User: This nanobody is designed against a core-binding (CB) domain-containing protein from Hymenobacter.

Target: MLHTAAFTTWMLNQGYPPKTPRAYLRDIERAVARTGVALEPISVANTNQLLHRIDNESLARTRKQISNDKSAVNCYHEFRTGLALPGYKRRGAQLAAAV

Starting design: QVQLQESGGGLVAAGGSLRLSCAASGNISSIDRMGWYRQAPGKERELVASIFKSGIILYADSVKGRFTISRDNAKNTVYLAMASLKPEDTAVYYCAAFELRPSSGSRPRYLRIDYWGQGTQVTVSS

Predicted starting complex, target first:
Amino acid sequence: MLHTAAFTTWMLNQGYPPKTPRAYLRDIERAVARTGVALEPISVANTNQLLHRIDNESLARTRKQISNDKSAVNCYHEFRTGLALPGYKRRGAQLAAAV
Amino acid sequence: QVQLQESGGGLVAAGGSLRLSCAASGNISSIDRMGWYRQAPGKERELVASIFKSGIILYADSVKGRFTISRDNAKNTVYLAMASLKPEDTAVYYCAAFELRPSSGSRPRYLRIDYWGQGTQVTVSS
Repeated sequence: MLHTAAFTTWMLNQGYPPKTPRAYLRDIERAVARTGVALEPISVANTNQLLHRIDNESLARTRKQISNDKSAVNCYHEFRTGLALPGYKRRGAQLAAAV
Repeated sequence: QVQLQESGGGLVAAGGSLRLSCAASGNISSIDRMGWYRQAPGKERELVASIFKSGIILYADSVKGRFTISRDNAKNTVYLAMASLKPEDTAVYYCAAFELRPSSGSRPRYLRIDYWGQGTQVTVSS
């Protein structure tokens, strides 16, 4: 079961637009339903398995759809653990260039 | 910058209890969450418990019901009360704090900066 209320609050505190948490939660729920890979209980292994399955959809889904799903999943992992998944960089500005 | 000082680790028999403390100092006004993490030999560092500025608390499933995170805002200190300890709880326990700073380049982003204590060993004997 996703921690929907806490995730929403956390995302708003991170500066995401007001509608983004619901969109991310919808993307995650649809990805879990579509792939059969659960994200909870949270772990690096579960998150990587889900991301791998999303990547394997490249023939059936657009690059943008895949990118959106991966961003939502990585964001949720970071909320749950406090840590970015190894190797993940958030979309947008490069952190070094942005500072 | 933020400094974190852990205390309270040690050797304890299975079934026993320990209480870890993490005192935060420095410029803590931008800290969004604090938490306890642990790392056993050969394993990745994993979350044990977090407490957010909002008061929301999250636990790892493996410690839920046995460990309690709490915060004393007057002392800027976060605690982890550990009960019913098991040999598999043996690890170095780290306090972490996460700062949120505005990012000039990203929509809708803040830069997140993590701070870590030096770690305190918890050893649970069978």

How does it sit?

Expert: The structures and outcomes here are computed, not measured, and residues are numbered sequentially along each chain.

The binder's F52, I56 and L58 in CDR2 cover the target's H3, A6, T9, W10 and F79. Framework residues Y37, L47 and W116, with F98 of CDR3, lie against target T81 to L83. The binder's R33 hydrogen-bonds to the backbone of E78 and F79, while CDR3 runs along target Q14 to Y16 and forms a salt bridge from R112 to E78.

User: What does the first step, G105I, do?

Expert: G105, in CDR3, has no stable target contact. The mutation is predicted to be harmless. The pose shifts, but isoleucine also finds no partner, and the start remains the working design.

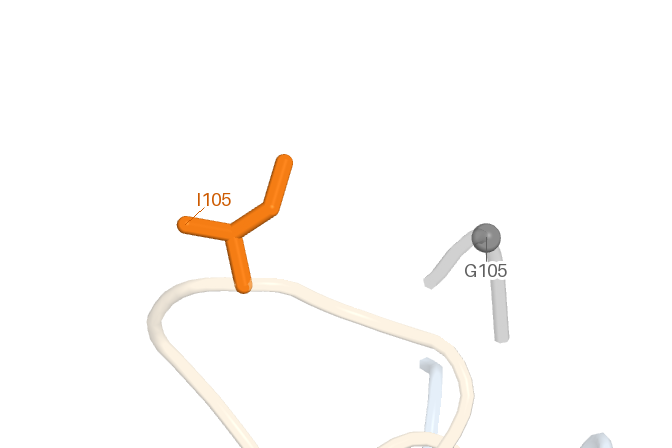
G105I, with no target residue near enough to draw; close-ups show old side chains in gray, new ones in orange and target residues in blue. These views use one predicted model apiece and draw its polar contacts as dashes; the discussion ignores those that don't recur across predictions.

User: And R109E, in the same loop?

Expert: R109 only grazes target Q14. Reversing its charge is predicted to impair binding severely, leaving no reliable pose. The nearby target R90 and R91 might seem to welcome an acid, so the contacts don't explain this.

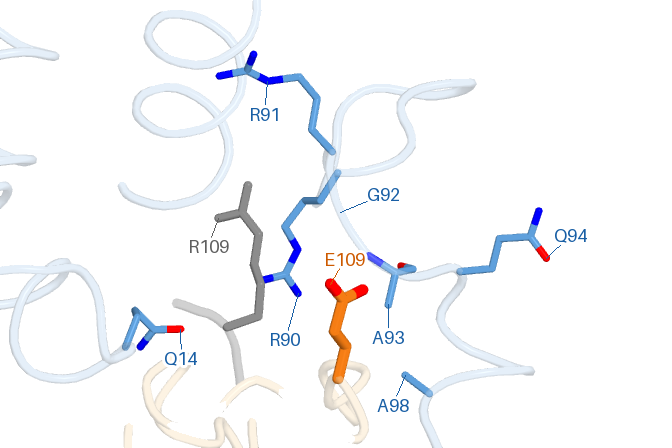
R109E overlaid on the earlier pose, near target Q14, R90 and R91.

User: What about L100F?

Expert: L100, in CDR3, rests against target Q14. The variant ranks far lower and has no dependable placement. A rigid ring may not fit where leucine does.

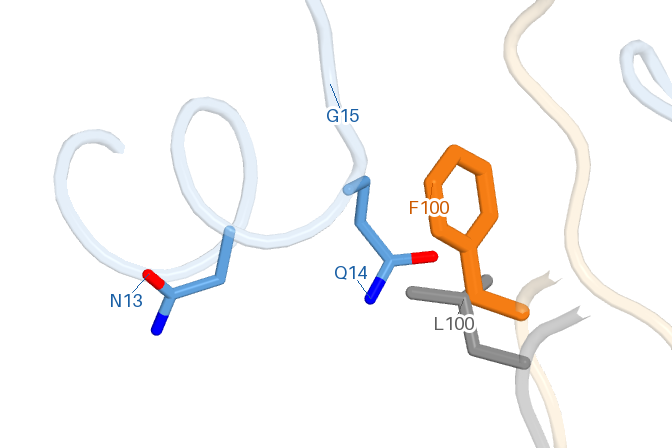
L100F beside target N13, Q14 and G15.

User: G105A+R112L?

Expert: G105 is free, whereas R112 contacts target W10 and pairs with E78, close to R90. The pair is predicted to be very harmful, with the pose unresolved. Since position 105 tolerates isoleucine, the lost salt bridge is the likelier cause.

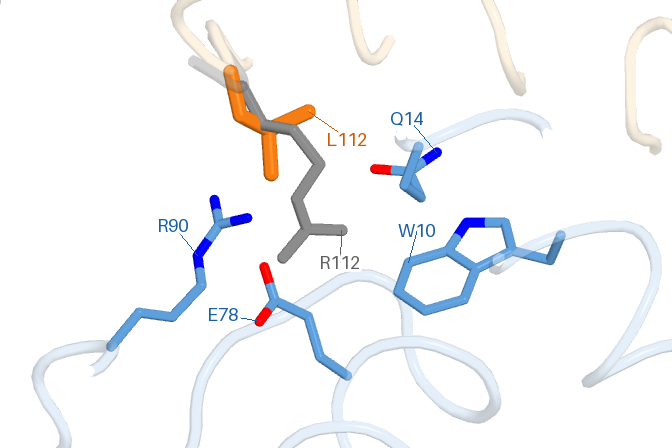
R112L overlaid on the earlier pose, with target W10, E78 and R90.

User: How does P108L+R109W fare?

Expert: P108 lies against target Y16, and R109 brushes Q14. This step ranks lower and yields no trustworthy pose. Losing proline's rigidity or adding tryptophan's bulk could be responsible.

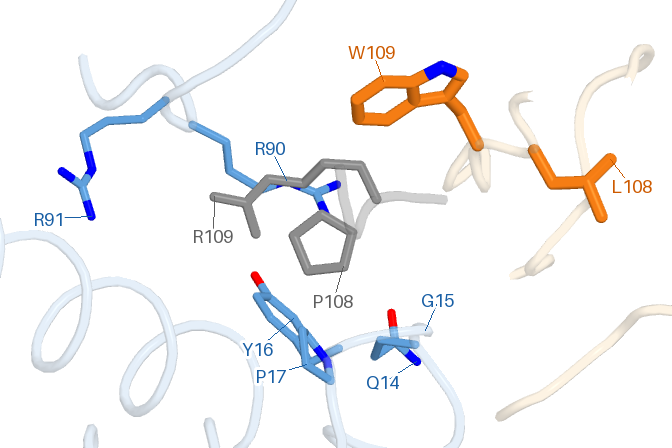
P108L+R109W overlaid on the earlier pose, near target Q14, Y16 and R90.

User: S106I+Y110L?

Expert: In CDR3, S106 skims target G92 and A93, and Y110 covers Q14 and G15. The ranking hardly moves, so neither is kept. In a shifted pose, I106 is free, while L110 touches Q14 and L95 and makes a backbone hydrogen bond with A93. The tyrosine ring seems dispensable.

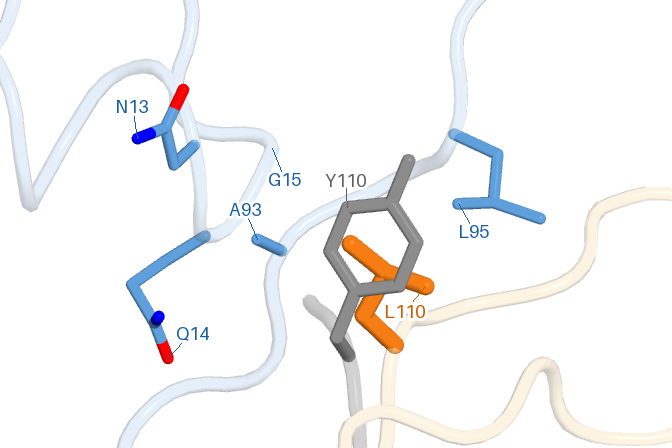
Y110L with target Q14, A93 and L95.

User: What happens with F52W+P108E?

Expert: F52 sits against target W10 and F79, and P108 against Y16. Predicted binding suffers badly, and no pose is credible. Tryptophan may crowd the aromatic patch, though the glutamate could also be to blame.

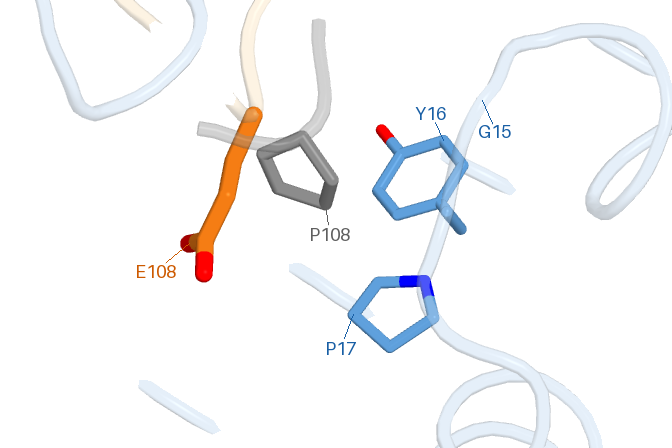
P108E overlaid on the earlier pose, by target G15, Y16 and P17.

User: And D32S+F52Y?

Expert: D32, in CDR1, hydrogen-bonds to target Q14, and F52 meets W10 and F79. This ranks far lower, with no settled pose. Burying a hydroxyl or losing the hydrogen bond might each be costly.

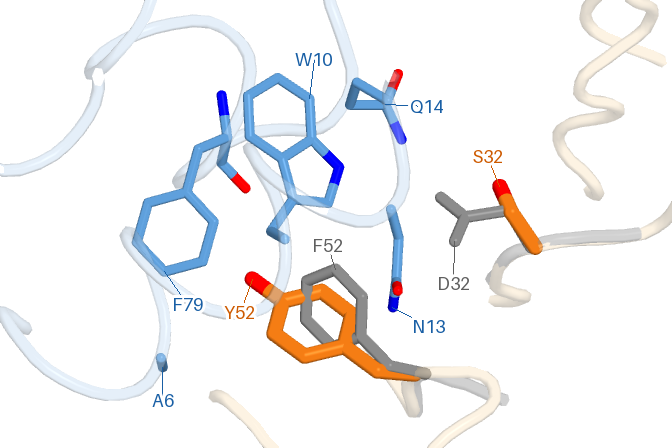
F52Y and D32S overlaid on the earlier pose, with target W10, Q14 and F79.

User: I56E+R109F?

Expert: I56 covers target A6 and T9, and R109 grazes Q14. Together the mutations are predicted to be very harmful, and the placement is uncertain. A charge probably suits that small, largely nonpolar patch poorly, but its effect can't be separated from the ring's.

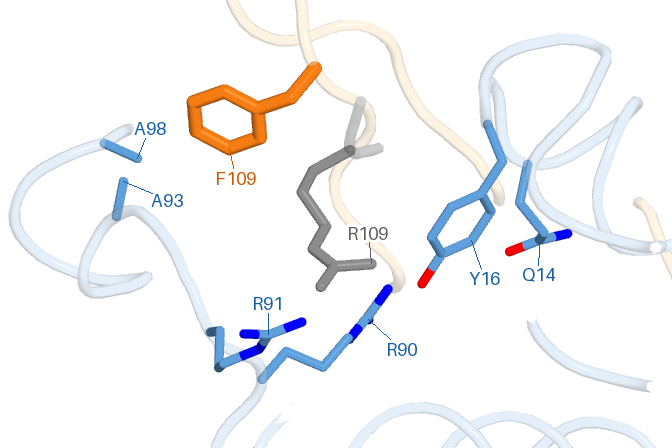
R109F overlaid on the earlier pose, near target Y16, R90 and R91.

User: What about I56V, at that same A6 and T9 contact?

Expert: It is predicted to be harmless, without being adopted. Valine only just reaches A6, so full packing here appears unnecessary.

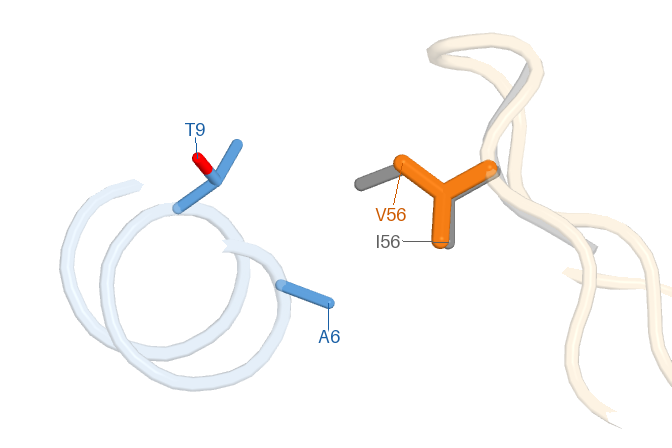
I56V beside target A6 and T9.

User: R33Y+S103R?

Expert: R33 bonds to the backbone of target E78 and F79, while S103 in CDR3 has no steady partner. The variant ranks far lower and lacks a reliable pose. Tyrosine probably can't reproduce arginine's hydrogen bonds, although S103R may contribute.

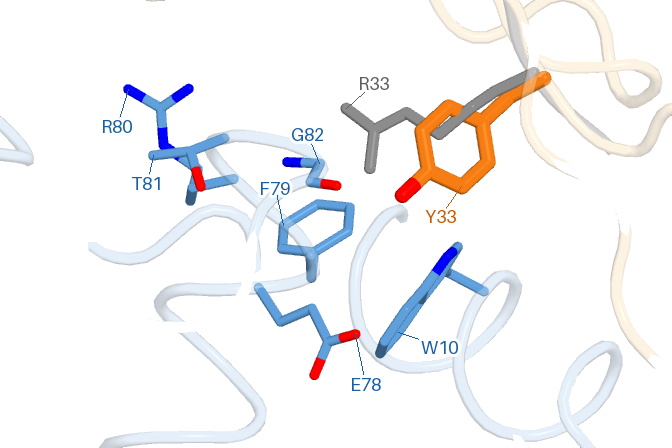
R33Y overlaid on the earlier pose, with target E78, F79 and R80.

User: P108K+D114Q?

Expert: P108 touches target Y16, and D114 in CDR3 has no lasting contact. The pair is predicted to improve binding and enters the working design. K108 holds no steady contact, and Q114 merely brushes L83, A96 and A97, so the contacts leave the gain unexplained.

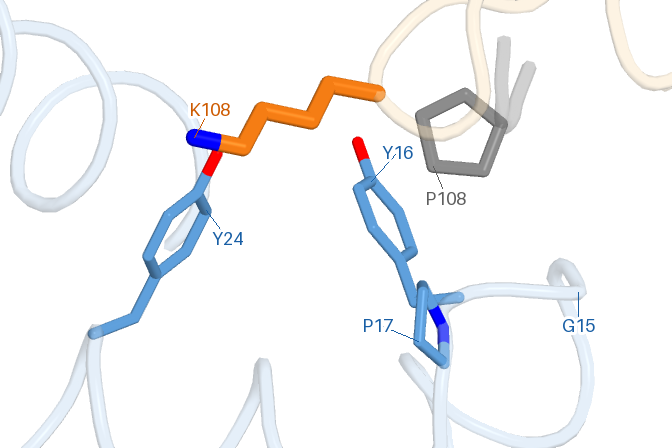
P108K near target G15, Y16 and P17.

User: What does S54N+Y110R do on that background?

Expert: S54, in CDR2, grazes target N13, and Y110 now just skims A93 and Q94. This step ranks higher, and both mutations carry forward. N54 brushes T9, while R110 lies against Q14 and bonds with it backbone to backbone. The binder's R33 and Y59 gain hydrogen bonds to target R80, though D32 loses its bond to Q14. The new bonds may explain the gain, but neither mutation can be credited alone.

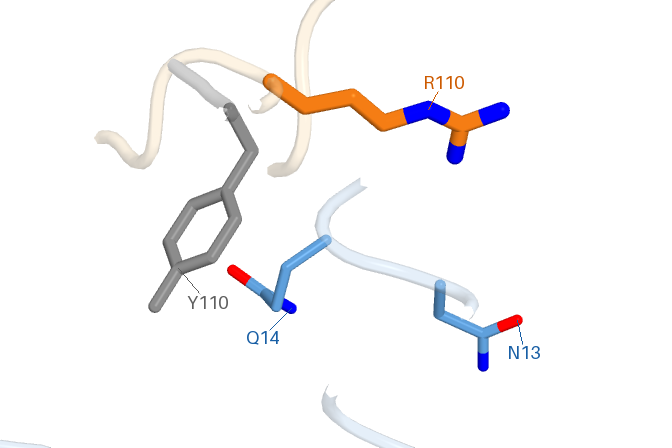
Y110R with target N13 and Q14, the old binder overlaid on the new pose.

User: R33N?

Expert: R33 now bonds to the backbone of target F79 and R80. Shortening it is predicted to be harmful. Asparagine only grazes Q14, the pose shifts, and the binder's Y37 loses its bond to T81. Arginine's reach seems to anchor this stretch.

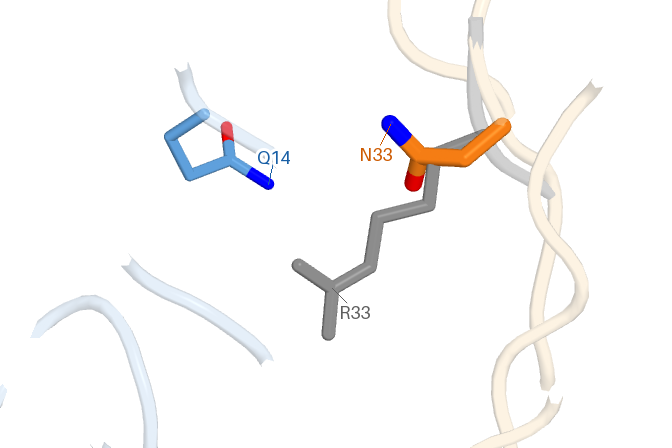
R33N near target Q14, the old binder overlaid on the new pose.

User: D32Q+S103M?

Expert: D32 has only a faint contact with target Q14, and S103 has no steady one. The pair ranks lower. Neither new residue engages the target, and the binder's R109 leaves Y16, hinting at an indirect effect on CDR3.

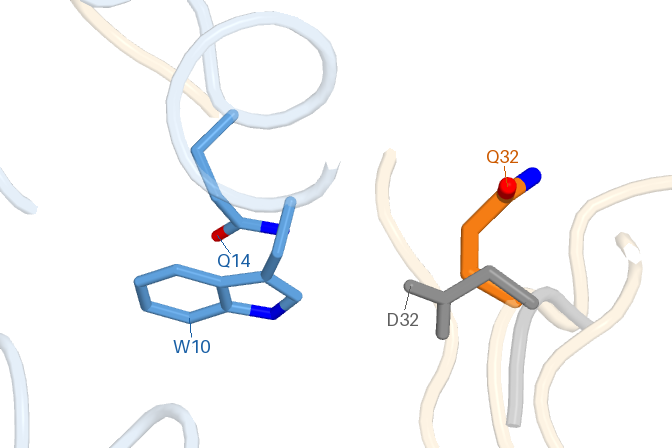
D32Q near target W10 and Q14.

User: And L100F+S104I?

Expert: L100 now rests on target N13 and Q14, while S104 is free. The combination is predicted to impair binding sharply. F100 keeps only Q14, I104 finds no partner, and the shifted binder loses its hydrogen bonds and salt bridge to target R80. Given the earlier L100F result, the ring is the likely culprit.

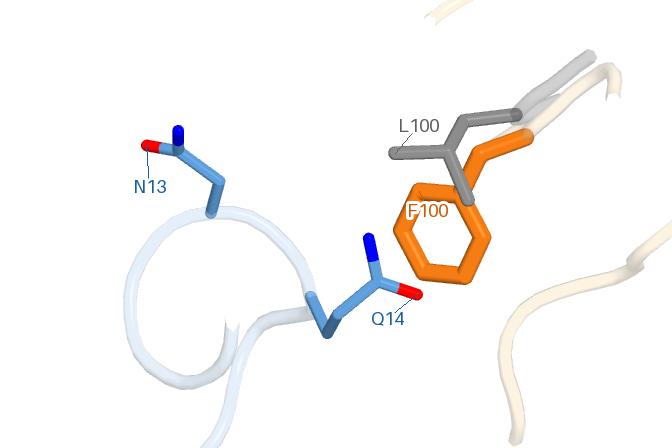
L100F with target N13 and Q14.

User: R109L?

Expert: R109 now lies against target Y16 and R90, putting like charges close together. The mutation is predicted to be helpful and joins the working design. Leucine nestles among G15, Y16, R90 and R91, probably relieving repulsion while packing on the ring and the arginines' carbon chains. Charge alone can't be the answer, since glutamate ranks far lower on the starting design.

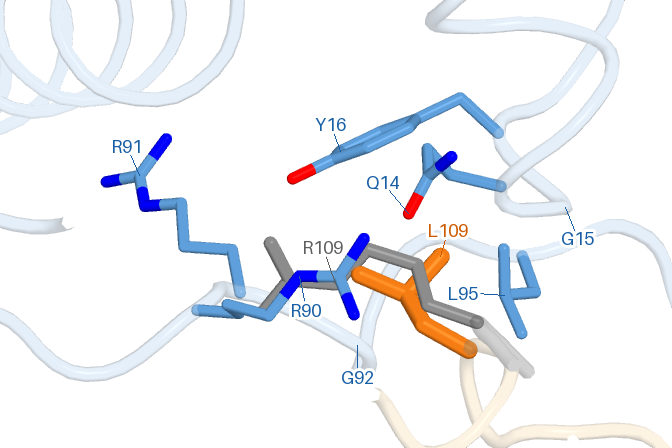
R109L among target G15, Y16, R90 and R91.

User: F52Q?

Expert: F52 still sits against target W10 and F79. The variant ranks far lower. Glutamine scarcely reaches F79, and the binder's I56 loses T9. With the tryptophan and tyrosine variants in mind, this patch seems to want a nonpolar ring of phenylalanine's size.

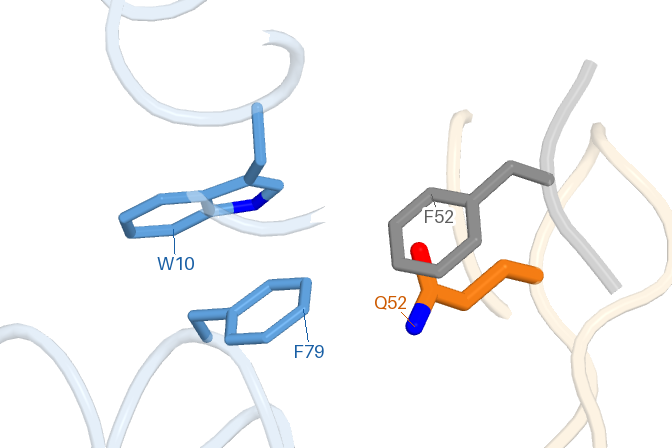
F52Q beside target W10 and F79.

User: F98M+L109D?

Expert: F98 covers target G82 and L83, and L109 contacts G15, Y16, R90 and R91. This step is predicted to be very harmful. M98 keeps only G82, D109 touches just G92, and the hydrogen bonds to target R80 disappear. Lost nonpolar packing at either position could account for it.

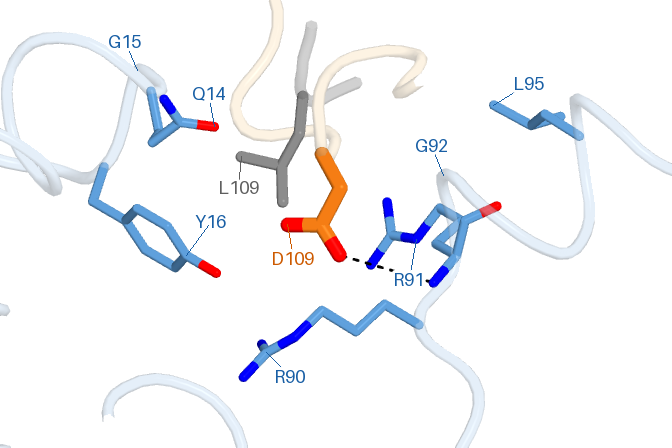
L109D near target Y16, R90 and G92.

User: Which design is best overall?

Expert: The one carrying S54N+P108K+R109L+Y110R+D114Q, which ranks far higher than the start and has a confidently predicted interface.

Final design: QVQLQESGGGLVAAGGSLRLSCAASGNISSIDRMGWYRQAPGKERELVASIFKNGIILYADSVKGRFTISRDNAKNTVYLAMASLKPEDTAVYYCAAFELRPSSGSRKLRLRIQYWGQGTQVTVSS

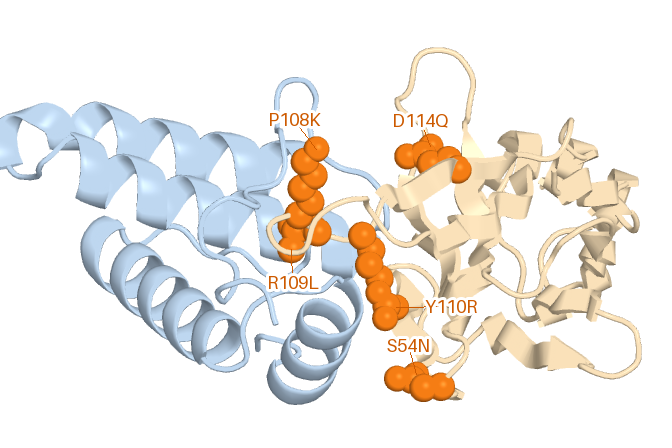
The final complex, with the target in pale blue, the binder in pale orange and the changed side chains as orange spheres.

User: So what does this target want from a binder?

Expert: The predictions favor phenylalanine at binder position 52 against target W10 and F79, leucine at 100 on Q14, and a long hydrogen-bond donor, arginine, at 33 for the F79 and R80 backbone. At 109 they favor a medium-sized nonpolar side chain between Y16 and R90.

With less direct evidence, they support R110 bonding to target N13 and Q14, R112 pairing with E78, and F98 on G82 and L83. The binder's Y37, L47, L58, Y59, D61 and W116 complete the modelled interface but are untested. Position 105 tolerates isoleucine, and 56 accepts valine.

They argue against acids at 109, a ring at 100, a polar side chain at 52 and a short one at 33. Larger rings at 52 and aromatics at 109 also look risky, though they appear only alongside other mutations.